The target is the molybdopterin synthase sulfur carrier subunit from Alteromonas sp. KUL49.

Target sequence: MLVIKTFAQVREVSGEGELEFSLDAHKTIADVLLSLKAKNDKWALALDGTVICAKNQQLCTPDTPIAAGDEVAFFPPVTGG

Starting minibinder: GESEEEALRRLARRRIARNAAALRKQPELREVAERLLRGEMTKREALRVGRKNRSAYVRIMFILDDLEKLQ

Folding the sequences together gives this model.
Amino acid sequence: MLVIKTFAQVREVSGEGELEFSLDAHKTIADVLLSLKAKNDKWALALDGTVICAKNQQLCTPDTPIAAGDEVAFFPPVTGG
Amino acid sequence: GESEEEALRRLARRRIARNAAALRKQPELREVAERLLRGEMTKREALRVGRKNRSAYVRIMFILDDLEKLQ
Repeated sequence: MLVIKTFAQVREVSGEGELEFSLDAHKTIADVLLSLKAKNDKWALALDGTVICAKNQQLCTPDTPIAAGDEVAFFPPVTGG
Repeated sequence: GESEEEALRRLARRRIARNAAALRKQPELREVAERLLRGEMTKREALRVGRKNRSAYVRIMFILDDLEKLQ
């Protein structure tokens, strides 16, 4: 299990500020992004374009590997769009 | 046991302490976290500090989120 957190516009648009996420075959944060974007139209819109990622409260990139128990967070860009 | 609200507050306290400890080599951000905990800094003031770089932005956003749970 992963914990997914969202902040600011990502949270507002997706409608979910925190959720549990099954690790399954996901290897990186990019895999999680693809799954979330495919979940529904709100998530696809929330994660459209560039997002800032963090793992366990540390800034990272989408190619960062993940493991069970990790917390993955998504933020909008610091300056508009 | 512990109620849901008490559990959330305890988790939020632990996350804020973890954030402050992780910032010991970043004294400007550590001071922001401490001032926010003491109620001596506004959310807007903290976000201005966070615009300096993405790492600061991420850490301040986590601190502000946890503070909301203490309210």

All structures and binding outcomes here are computed predictions, not assay measurements.

The first mutant is E68D, on helix 4 of the binder, where Glu68 only grazes the target's Arg11. Here's what it does to predicted affinity: very little. The shorter Asp68 has no steady target contact, but there was probably little to lose. The starting design remains the current lead.

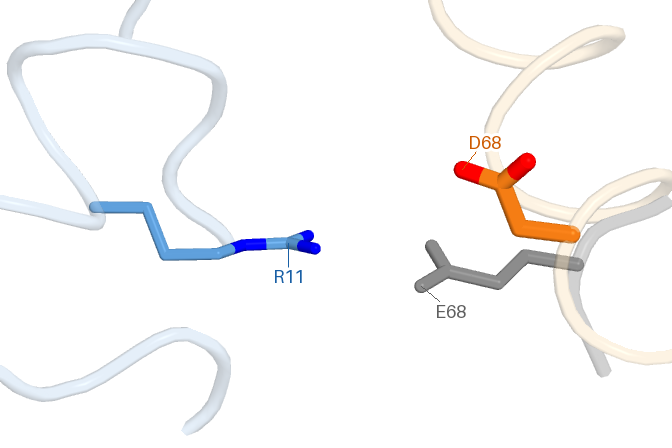
E68D beside the target's Arg11, with the old side chain in gray, the new one in orange and target residues in blue. Dashes in these pictures mark polar contacts in a single prediction; the text goes by what most predictions agree on, which may be fewer bonds.

Next is L47Q on helix 3, where Leu47 has no steady contact with the target. If the binder takes on this swap, its predicted engagement is enhanced. Gln47 just brushes the target's Val78. Elsewhere, binder Arg18 gains a hydrogen bond to target Gln57, while binder Tyr57 loses one to the backbone of target Pro76. A polar side chain may suit this edge better, though the contacts don't settle it. This becomes the current lead.

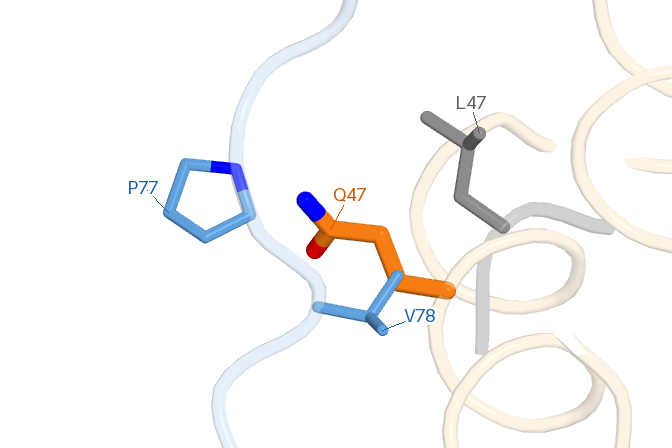
L47Q near the target's Pro77 and Val78, with the old binder laid onto the new pose.

R15H on helix 1 comes paired with Q47H. The binder's Arg15 and Gln47 lightly touch the target's Gln57 and Val78, respectively. Binding-wise, this mutant is predicted to be impaired. His15 still grazes target Gln57, but His47 has no steady contact. Binder Asn19 loses its hydrogen bond to target Gln57, while binder Arg59 gains one to that residue's backbone. Either swap could be responsible, and neither is kept.

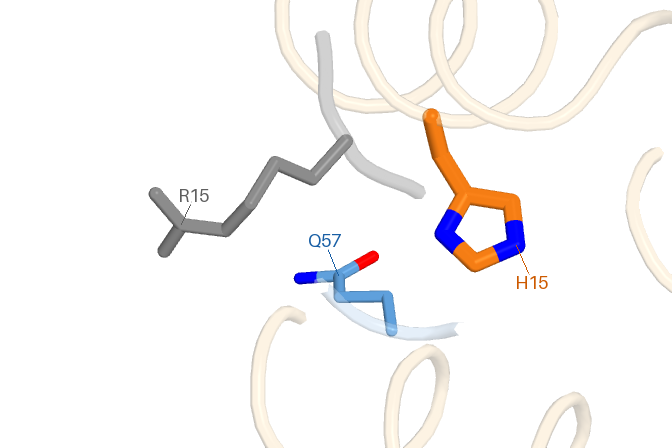
R15H next to the target's Gln57.

Now take R18L with G50V. Arg18 on the binder's helix 1 hydrogen-bonds to target Gln57, and Gly50 on helix 3 barely reaches target Val78. Here's what the pair does: it lowers predicted affinity. Neither new residue holds a target contact. Leucine cannot make that hydrogen bond, and valine adds bulk where there was no side chain, so either could contribute. The current lead stands.

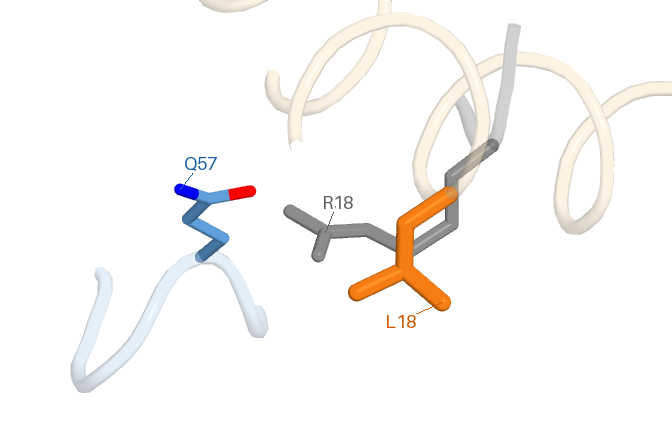
R18L next to the target's Gln57.

V58A, M61V and D65E all fall on helix 4. Binder Val58 rests against the target's Ala54, Leu59 and Phe75, and Met61 against its Phe7 and Phe75. Binder Asp65 lies on target Phe7 and forms salt bridges with Lys5 and Arg11. With these swaps, predicted engagement is severely impaired. No reliable bound arrangement emerges, so there are no new contacts to read. Shrinking neighboring hydrophobic side chains plausibly hollows out the interface, but no swap is isolated. All are dropped.

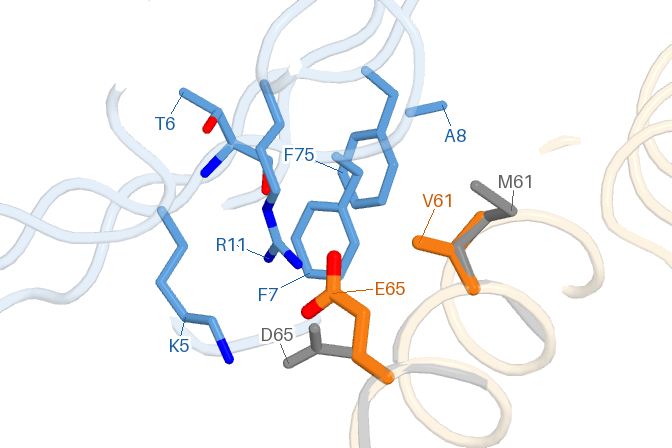
D65E and M61V near the target's Lys5, Phe7, Arg11 and Phe75, with the mutant laid onto the earlier design's pose.

Another mutant combines R51K and F62S. Arg51 on the binder's helix 3 leans on target Val78, while Phe62 on helix 4 sits against the target's Phe7, Gln57, Ala73 and Phe75. Binding-wise, the prediction is far worse. The model cannot place this binder with confidence. A small polar serine would cover those aromatic rings poorly, making it the likelier culprit, though the lysine isn't cleared. Both are discarded.

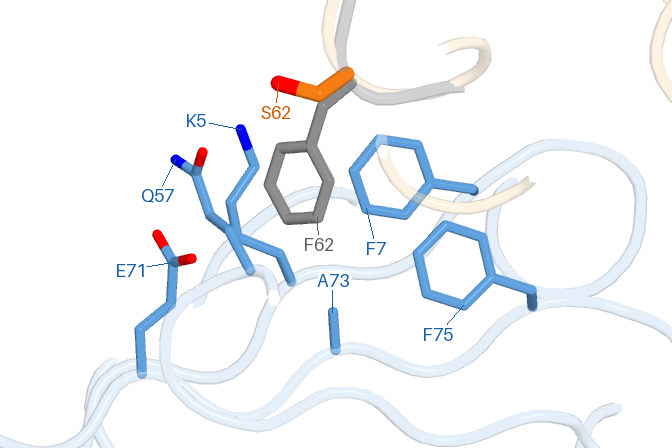
F62S near the target's Phe7, Gln57, Ala73 and Phe75, with the mutant laid onto the earlier design's pose.

M61W changes only the binder methionine that lies on target Phe7 and Phe75. Here's the predicted effect on affinity: essentially none. Trp61 keeps those contacts and reaches target Ala8. Binder Arg51 also picks up target Thr79, and binder Tyr57 regains its bond to the target's Pro76 backbone. There seems to be room for a large ring, but no reward for it, so Met61 stays.

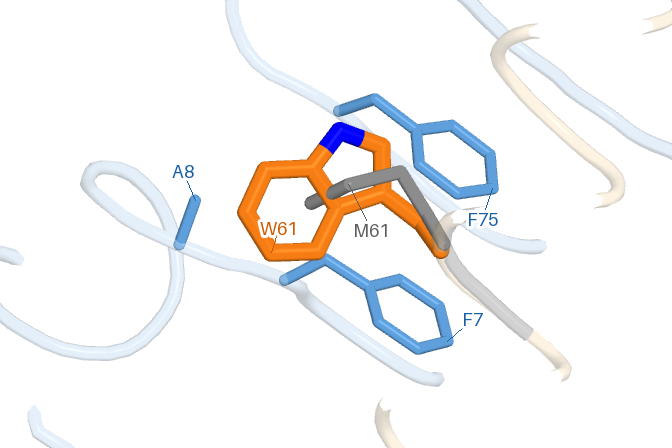
M61W against the target's Phe7, Ala8 and Phe75.

Y57W sits a turn earlier on helix 4, where binder Tyr57 nestles against the target's Ile52, Phe75 and Val78. If the binder takes this on, engagement is expected to weaken. Of those partners, Trp57 keeps only Val78. Binder Arg18 also loses its hydrogen bond to target Gln57, while binder Arg59 gains one to that residue's backbone. The larger ring probably fits this hydrophobic patch poorly, and tyrosine is retained.

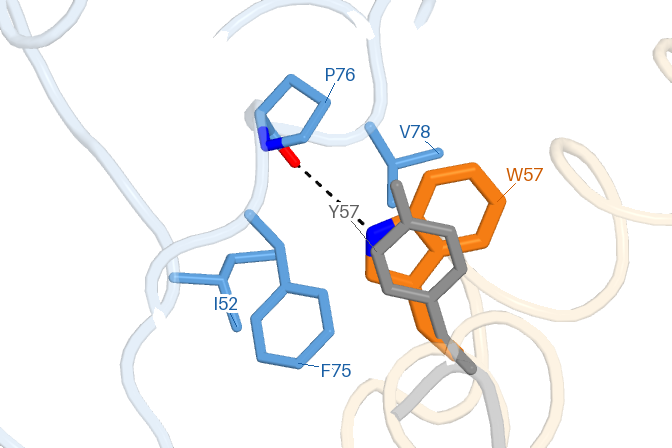
Y57W among the target's Ile52, Phe75, Pro76 and Val78.

R15T, Q47I and D65E come together. Binder Arg15 and Gln47 skim target Gln57 and Val78, and binder Asp65 touches target Phe7 while pairing with Lys5 and Arg11. Binding-wise, the modelled mutant is impaired. Thr15 and Ile47 make no steady contact, and Glu65 keeps target Phe7 and Arg11 but not Lys5. Binder Arg18's bond to target Gln57 goes too. Several small losses may add up, and the current lead is unchanged.

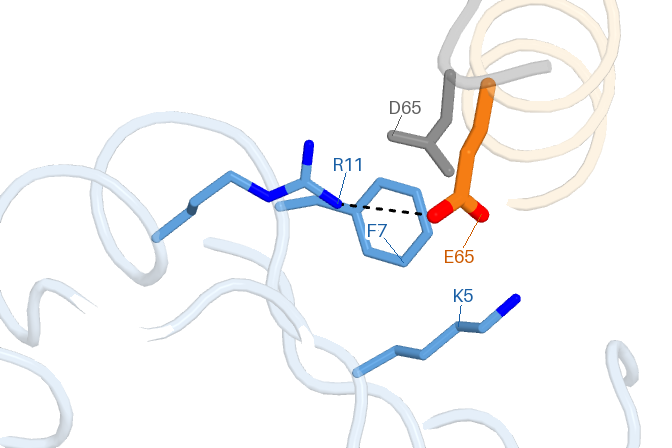
D65E beside the target's Lys5, Phe7 and Arg11.

F62I returns to the binder phenylalanine that contacts target Phe7, Gln57, Ala73 and Phe75. Here's what it does: it raises predicted affinity by a large margin. Ile62 keeps all of those but Ala73. Binder Arg15 now settles on target Gln57, and binder Gln47 and Tyr57 hydrogen-bond to the backbone of target Pro77 and Pro76, respectively. Meanwhile, binder Met61 leaves target Phe7, and binder Asp65 loses its salt bridge to target Lys5. Isoleucine is compact but, unlike serine, still hydrophobic, which may let the binder seat better. This is the new current lead.

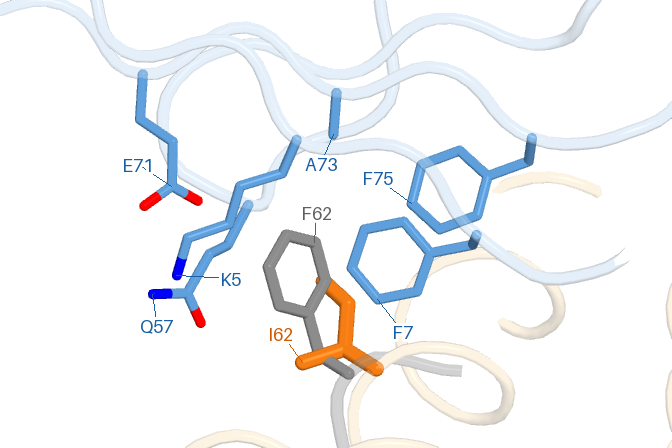
F62I among the target's Lys5, Phe7, Gln57, Ala73 and Phe75.

Then come A22E and R59H. Ala22 on the binder's helix 1 has no steady target contact, and Arg59 on helix 4 hydrogen-bonds to the backbone of target Gln57. With both swaps, predicted engagement is enhanced. Glu22 grazes target Gln58, and His59 grazes target Gln57 and Gln58. Binder Val58 gains contact with target Ala54, and binder Lys69 no longer sits close to target Lys5. Tighter packing and less charge repulsion may explain the gain, though neither swap can be credited alone. Both carry forward.

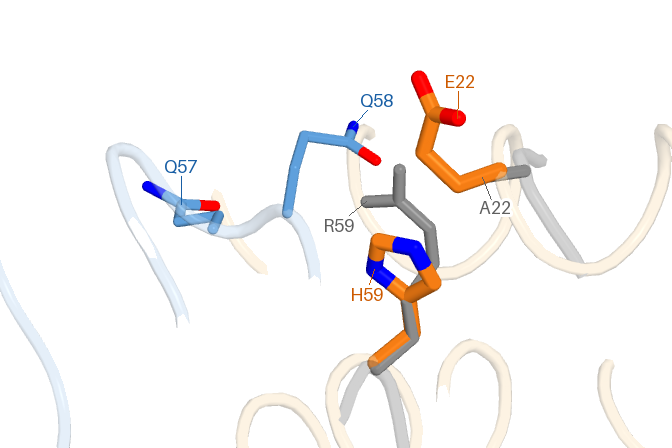
R59H and A22E near the target's Gln57 and Gln58.

R18F is paired with R54Q. By now binder Arg18 only skims target Gln57, while Arg54 on helix 4 lies against target Leu59. Binding-wise, the prediction is about the same. Phe18 rests on target Gln57, binder Gln54 keeps the Leu59 contact, and binder Tyr57 loses its bond to the target's Pro76 backbone. Neither arginine looks essential here, although opposing effects could cancel. The current lead stays.

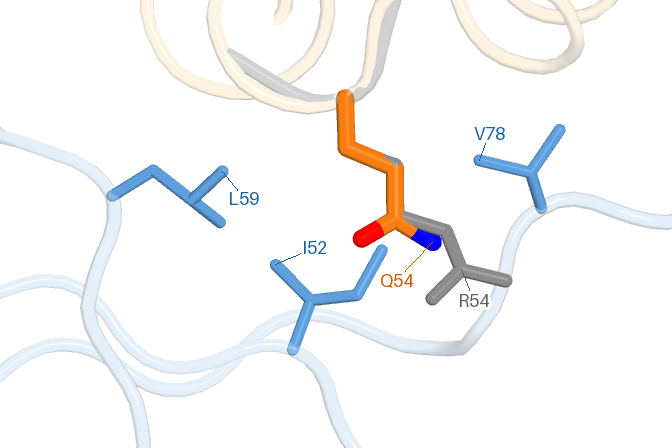
R54Q near the target's Ile52, Leu59 and Val78.

Consider N19L with R51S. Asn19 on the binder's helix 1 hydrogen-bonds to target Gln57. Binder Arg51 lies along target Val78 and Gly80 and bonds to the Thr79 backbone. Here's what the swaps do: they leave predicted affinity roughly unchanged. Leu19 has no steady contact, and Ser51 merely brushes target Val78. These peripheral interactions apparently contribute less than their appearance suggests. Neither swap is adopted.

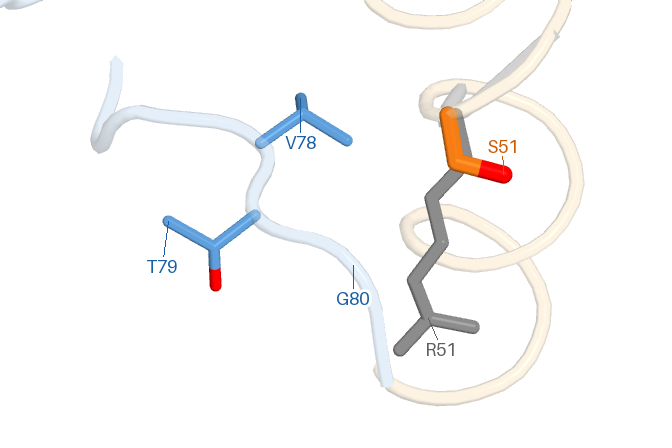
R51S beside the target's Val78, Thr79 and Gly80.

G1S, L11E and A33V alter the binder's N-terminus, helix 1 and helix 2, at positions with no steady target contact. If the binder takes them on, its engagement is predicted to improve. The new residues don't engage the target either, so contacts can't explain this. An effect on the binder's own fold is possible. All three join the current lead.

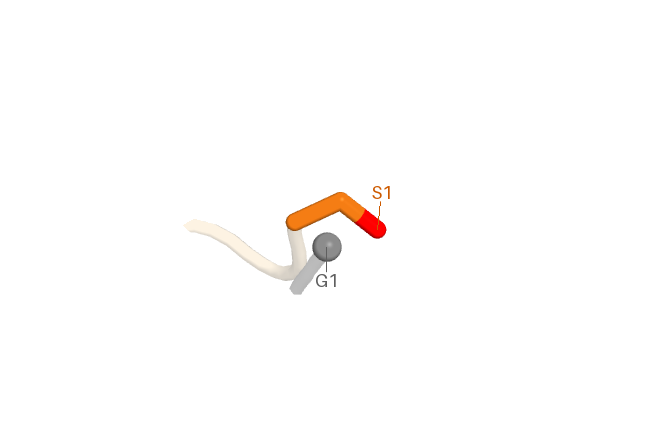
G1S, with no target residue close enough to be drawn.

L8E, R38A and R54E form the next mutant. Binder Leu8 on helix 1 and Arg38 on helix 2 make no steady target contact, while Arg54 lies on target Leu59 and Val78. Binding-wise, it is predicted to be impaired. Glu8 and Ala38 remain off the interface, and Glu54 keeps only target Leu59. Binder Gln47 loses its bond to the target's Pro77 backbone, and binder Tyr57 comes off target Phe75. Glu54 is the natural suspect, but this mutant doesn't isolate it. The swaps are dropped.

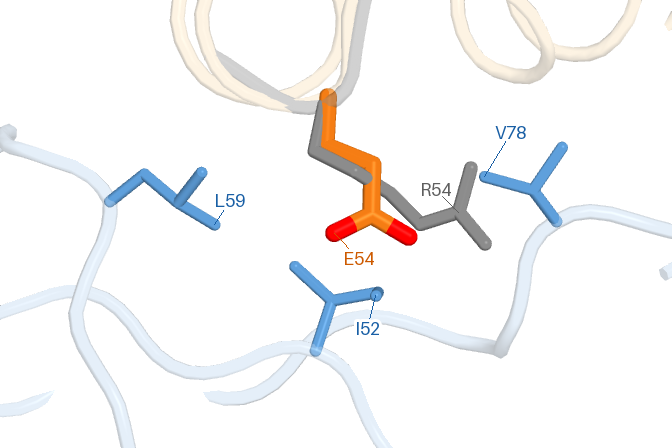
R54E, from the triple mutant, near the target's Ile52, Leu59 and Val78.

R54E by itself replaces that same binder arginine lying on target Leu59 and Val78. Here's what it does: it sharply lowers predicted affinity. The model finds no dependable binding pose. Since neutral glutamine was tolerated alongside R18F, negative charge beside this hydrophobic patch is the likely problem. Why the triple mutant suffered less is unclear. Arg54 stays.

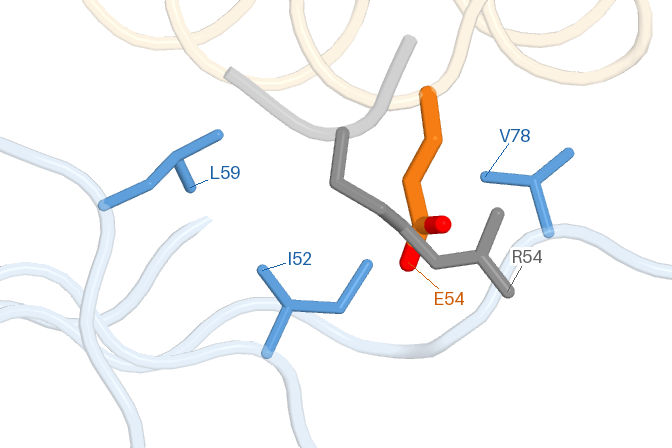
R54E alone, near the target's Ile52, Leu59 and Val78.

The best design overall carries G1S, L11E, A22E, A33V, L47Q, R59H and F62I. It has a confidently modelled interface and is predicted to bind far better than the start.

Final sequence: SESEEEALRREARRRIARNAAELRKQPELREVVERLLRGEMTKREAQRVGRKNRSAYVHIMIILDDLEKLQ

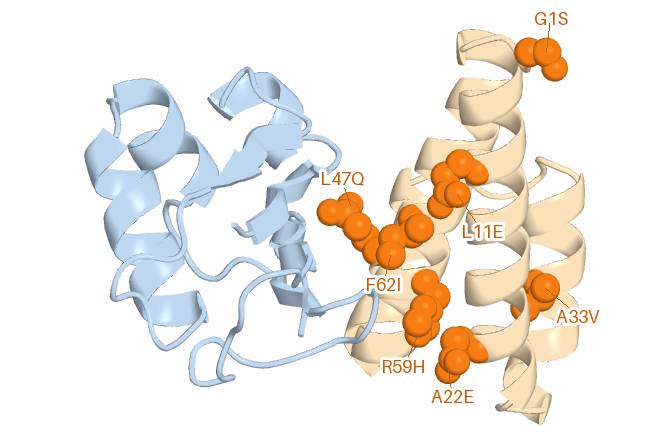
The final complex, with the target in pale blue, the binder in pale orange and side chains that differ from the start as orange spheres.

The predictions favor a binder whose helix 4 covers the target's Phe7, Ile52, Ala54, Leu59, Phe75 and Val78 with well-fitted hydrophobic side chains. On the binder, that means tyrosine rather than tryptophan at 57, valine at 58, methionine or tryptophan at 61, and above all isoleucine rather than phenylalanine at 62.

Around that core, the favored design has Gln47 bonding to the target's Pro77 backbone, Asp65 pairing with target Arg11, and Arg54 lying across target Leu59 and Val78. The polar contacts of binder Asn19 and Arg51 look more negotiable, as does a salt bridge to target Lys5. The predictions argue against glutamate at binder position 54 and, less certainly because those swaps came with others, against serine at 62 or shrinking 58 and 61 together.